# Substitutions in a minibinder against an Arthrobacter HocA family protein

The target was the Immunity 26/phosphotriesterase HocA family protein from Arthrobacter.

Target sequence: MGNRQRAATPRDGDIFTIPLGDGRVSVGQVISSFHSAYYIVVRDFAVRVDELPLRLPEALGAEPVLAGLTFDALIGHGHWKVVDNGPVDGKKYLPAYKTGTAEMGNCMIEDFKGEVWRPATAVEAEIIPFRENTAPIRFEKAMKAHMGLEPWDDSYERIRVGDVVTSADIFGW

Starting binder sequence: MLEEIKQVLDLFKKEDDEDKKSQYKYNVIGLVKRNVLEMNKKEKIELIKELAKEFKDEEGEVKEIVNELIDIVKERL

All structures and binding effects were predicted by computation, and none was measured experimentally.

## 1. K20->I/N27->D/R34->N

K20->I/N27->D/R34->N, placed in the starting binder (the first baseline), shifted predicted binding very unfavorably. Binder N27 had hydrogen-bonded to the backbone of target G100, while binder R34 had formed a salt bridge with target E110 and lain against W117. The variant could not be placed reliably, and no single substitution could be blamed.

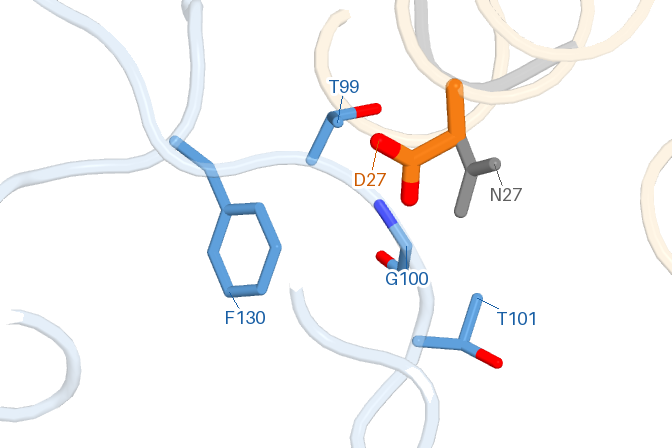
N27->D is shown with the old side chain gray, the new one orange, and target T99, G100, T101 and F130 blue. Only one of the repeated predictions is pictured each time, with dashes for its possible hydrogen bonds; the discussion ignores those that don't recur across predictions.

## 2. Q7->N/S22->R/Y26->L

With Q7->N/S22->R/Y26->L, predicted affinity fell. Binder Q7 had touched target M104, S22 had hydrogen-bonded to the target N133 backbone, and Y26 had rested against target F34, A37, R131 and N133. Losing the ring may have mattered, but the new binding mode was uncertain.

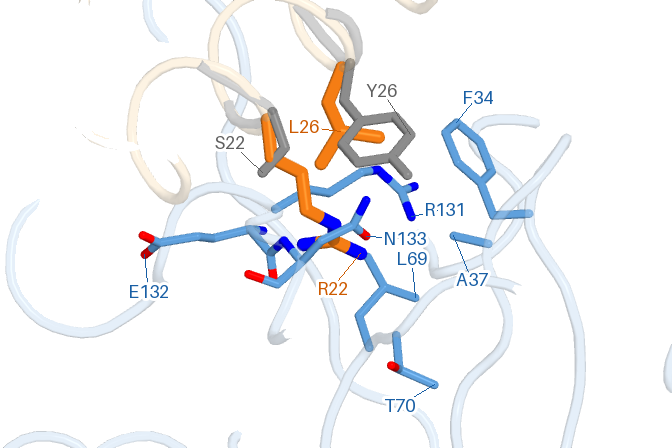
Y26->L and S22->R are shown with target F34, A37, R131 and N133.

## 3. L11->K

The L11->K variant was predicted to bind more weakly than the baseline. Binder L11, in helix 1, had made no persistent target contact, and the variant gave no dependable complex, so contacts did not explain the loss.

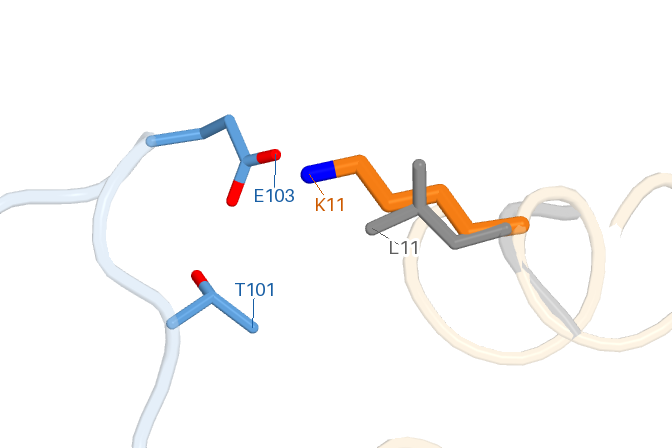
L11->K is shown with target T101 and E103.

## 4. Q23->R

Placing Q23->R in the baseline shifted modelled binding sharply for the worse. Binder Q23 had lain against target F130 and hydrogen-bonded to E132. Although arginine can pair with glutamate, no well-defined complex emerged.

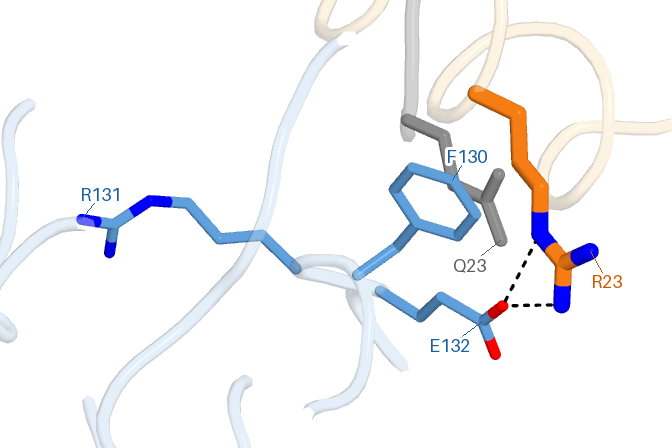
Q23->R is shown with target F130, R131 and E132.

## 5. Q23->R/Y26->F

With Q23->R/Y26->F, predicted affinity rose, and this design became the baseline. Binder R23 kept the contact with target F130 and formed a salt bridge with E132. Binder F26 gave up tyrosine's hydrogen bond to target N133 but retained the ring's packing partners and added E132. Since Q23->R alone had been harmful, removing the hydroxyl made the difference, perhaps by letting the ring settle in a way compatible with the arginine.

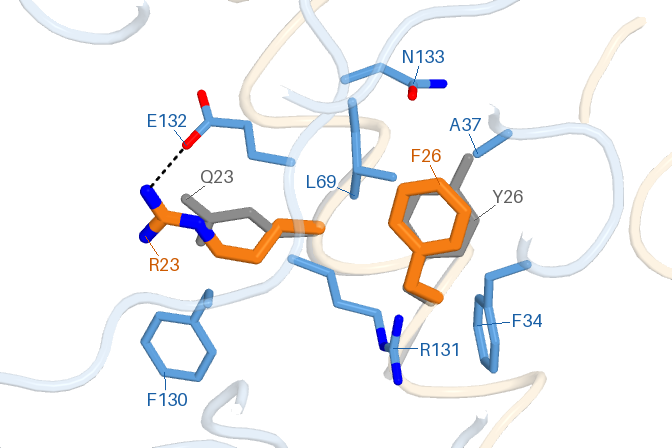
Q23->R and Y26->F are shown with target F34, A37, F130, E132 and N133.

## 6. D19->Y/K20->H/I29->E

The D19->Y/K20->H/I29->E variant was predicted to bind far more weakly than the baseline. Binder D19 had formed a salt bridge with target R138, and binder I29 had leaned on target H35. Removing the first charge or adding one at a packing position could each have hurt, though no reliable complex was available to tell.

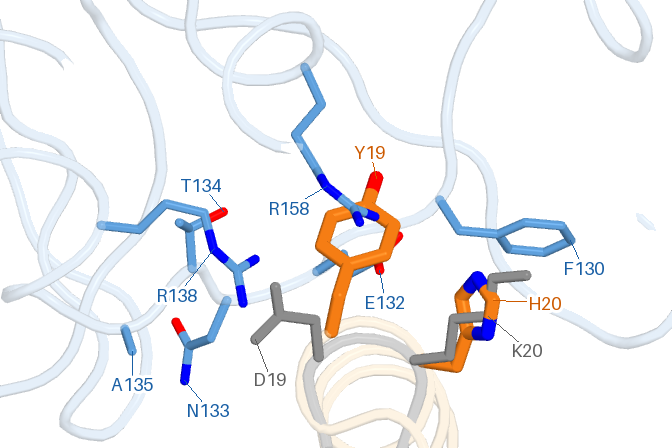
D19->Y and K20->H are shown with target E132, R138 and R158.

## 7. L11->I/K20->N/E68->N

Introduced into the baseline, L11->I/K20->N/E68->N shifted computed binding very unfavorably. Binder L11 and K20 had only grazed the target, whereas E68, in helix 4, had hydrogen-bonded to target H35. The variant's placement was uncertain, and these modest contacts did not readily explain so large a loss.

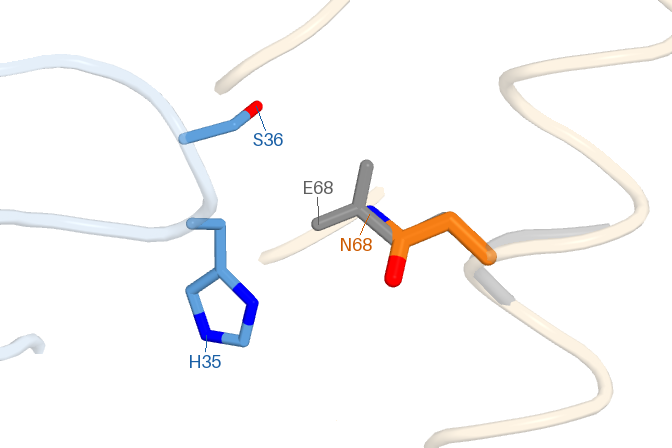
E68->N is shown with target H35 and S36.

## 8. D19->S

With D19->S, predicted affinity fell steeply. No convincing bound arrangement remained. Serine is short and neutral, so this lone substitution suggested that the salt bridge from binder D19 to target R138 outweighed any repulsion from nearby target E132.

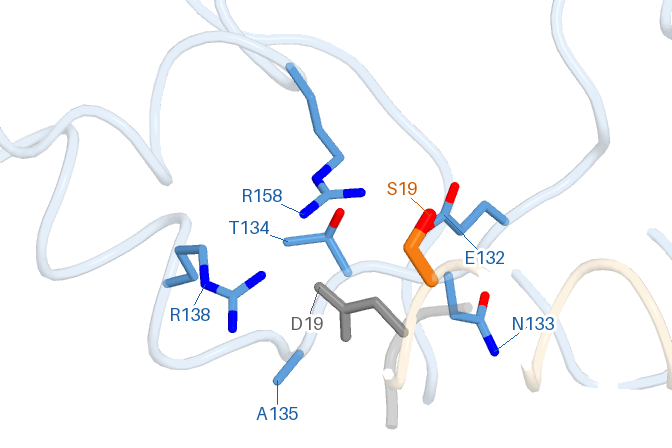
D19->S is shown with target E132, R138 and R158.

## 9. E4->A/F26->R

Compared with the baseline, the E4->A/F26->R variant was expected to bind much more weakly. Binder E4 had touched target M104 and hydrogen-bonded to N106, and the new contacts could not be assigned. A flexible cation at binder position 26 probably suited target F34 and A37 poorly, although its effect was not isolated.

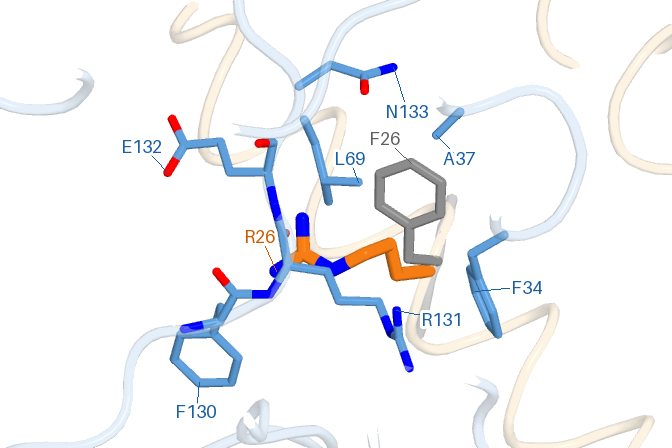
F26->R is shown with target F34, A37, R131 and N133.

## 10. F26->H/E68->D

F26->H/E68->D moved predicted binding in a strongly unfavorable direction. The binder docked differently: its H26 left the site beside target F34 and A37, hydrogen-bonding instead with target T99 and G100 and touching F130. Binder D68 lacked the former hydrogen bond to target H35. The new polar contacts apparently did not compensate.

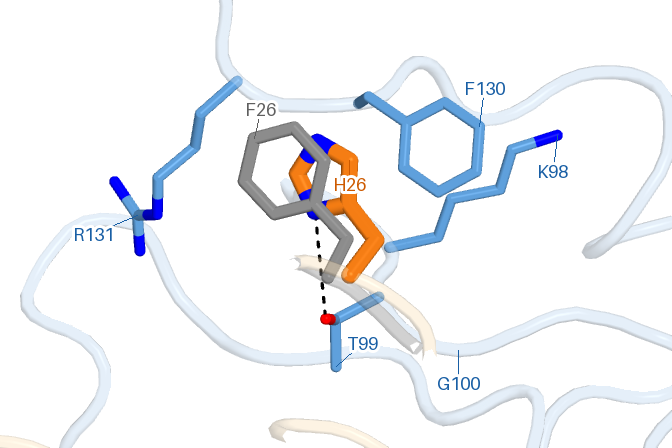
F26->H is shown with target T99, G100 and F130.

## 11. D19->E/I72->N

With D19->E/I72->N, computed affinity fell. Binder E19 nevertheless formed salt bridges with target R138 and R158 and hydrogen-bonded to the A135 backbone. Binder position 72 only brushed target H35 before and after. The contacts thus left the decline unexplained.

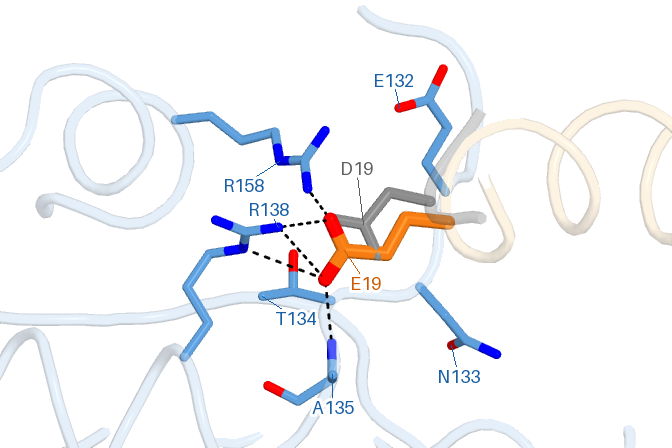
D19->E is shown with target A135, R138 and R158.

## 12. D19->N/F26->M

The D19->N/F26->M variant was predicted to bind far less tightly than the baseline. Its position on the target was unresolved. Asparagine preserved the size of binder D19 without its charge, and methionine preserved the hydrophobicity of F26 without its flat ring, so either missing property might have been responsible.

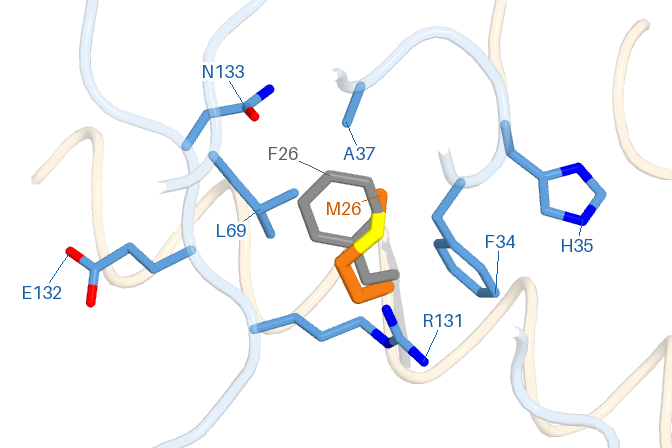
F26->M is shown with target F34, A37, R131 and N133.

## 13. G30->S

G30->S, added to the baseline, shifted predicted binding favorably and was carried forward. Binder G30 had made no lasting contact, whereas S30 touched target T99 and hydrogen-bonded to E110. Binder K33 also gained contact with target F34. A small hydroxyl group appeared well suited to reaching the carboxylate without crowding it.

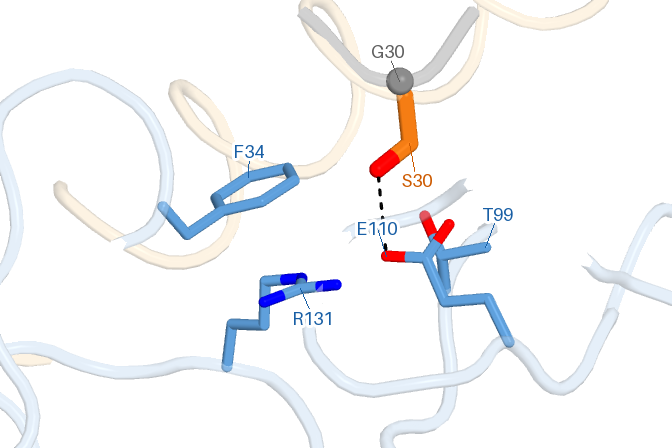
G30->S is shown with target F34, T99 and E110.

## 14. L11->K/S30->I

With L11->K/S30->I, modelled affinity fell. Binder I30 lay against target F34 and E110 but lacked serine's hydrogen bond, and binder K33 lost its contact with target F34. Binder K11 only skimmed target M104. Because L11->K had been unfavorable alone, isoleucine could not be assigned the whole loss.

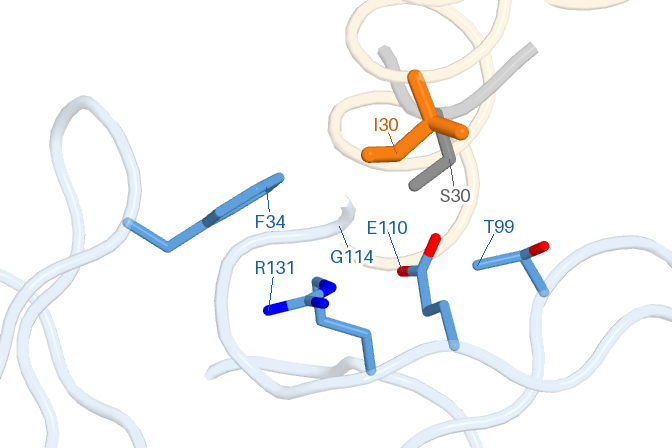
S30->I is shown with target F34, T99 and E110.

## 15. N27->M/K33->Q/V73->G

The N27->M/K33->Q/V73->G variant was predicted to bind more tightly than the baseline and replaced it. Binder M27 traded a hydrogen bond to target G100 for broader packing across G100, T101 and F130. Binder Q33 kept the hydrogen bond to target H35 and also bonded to the K113 and G114 backbone. Binder position 73 stayed off the interface, and E4 lost contact with target M104. The gain plausibly came from position 27 or 33, but neither was tested alone.

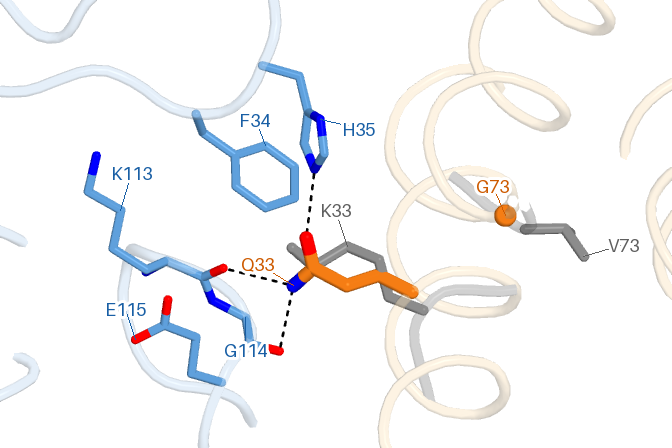
K33->Q and V73->G are shown with target H35, K113 and G114.

## 16. D19->T/F26->Y

In the new baseline, D19->T/F26->Y shifted predicted binding very unfavorably. Binder D19 had by then paired with both target R138 and R158, whereas T19 held no stable contact. The binder moved, leaving its Y26 scarcely reaching target E132. This echoed the poor pairing of binder R23 and Y26 in design 4, although the lost charge might have sufficed.

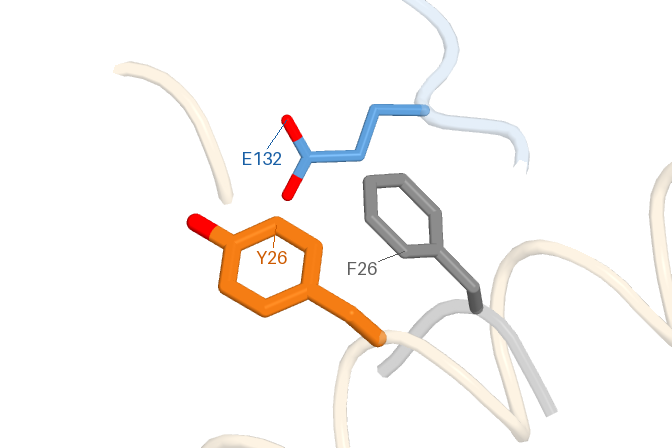
F26->Y is shown with target E132.

## 17. D19->G/I29->V/E68->D

With D19->G/I29->V/E68->D, predicted affinity dropped sharply. The binder was displaced, and its G19 made no salt bridges. Binder V29 touched target N133 rather than F34 and H35, while binder D68 had no consistent partner. Loss of the position 19 charge was again a likely contributor.

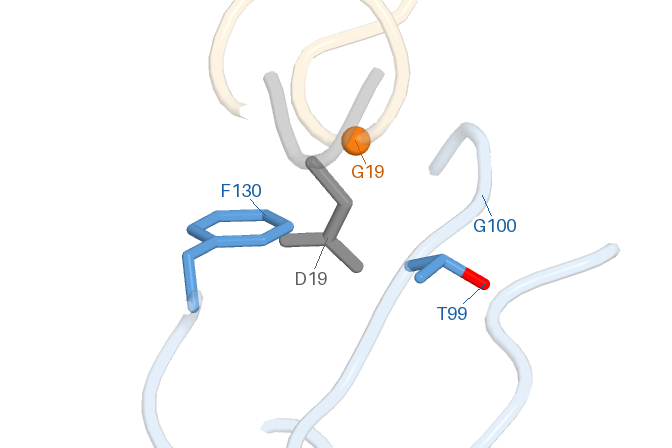
D19->G is shown with target T99, G100 and F130.

## Final design and target preferences

Design 15 was the best overall and was predicted to bind far better than the starting binder. It carried Q23->R/Y26->F/N27->M/G30->S/K33->Q/V73->G.

Final binder sequence: MLEEIKQVLDLFKKEDDEDKKSRYKFMVISLVQRNVLEMNKKEKIELIKELAKEFKDEEGEVKEIVNELIDIGKERL

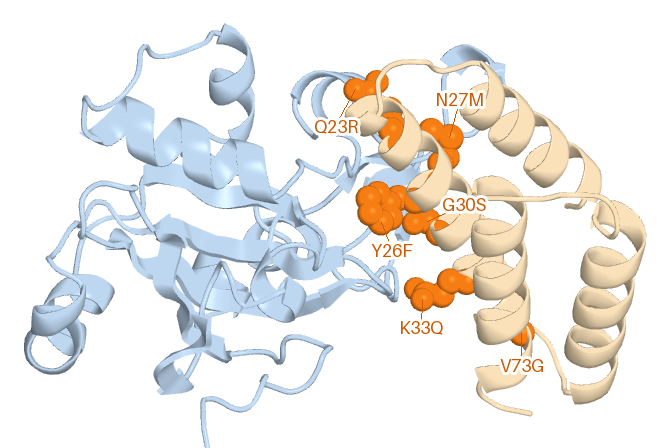
The final complex is shown with the target pale blue, the binder pale orange, and side chains that differ from the start as orange spheres.

The predictions favored an interface carried by binder helix 2. At one end, they favored complementary charges: aspartate at binder position 19 facing target R138 and R158, and arginine at 23 facing target E132, provided position 26 was phenylalanine. In the middle, they favored nonpolar packing, with binder F26 against target F34 and A37, M27 against target G100, T101 and F130, and I29 against target F34 and H35. Farther along, they favored neutral hydrogen-bonding side chains: serine at binder position 30 for target E110, and glutamine at 33 for target H35 and the K113 and G114 backbone. Binder R34 and L37 completed the surface against target W117. Support for binder M27, I29 and Q33 came only from combined substitutions.

The predictions argued against neutralizing binder position 19, placing lysine at 11, or pairing R23 with Y26. Designs that replaced F26, changed E68 or put isoleucine at 30 also fared worse, though always alongside other substitutions.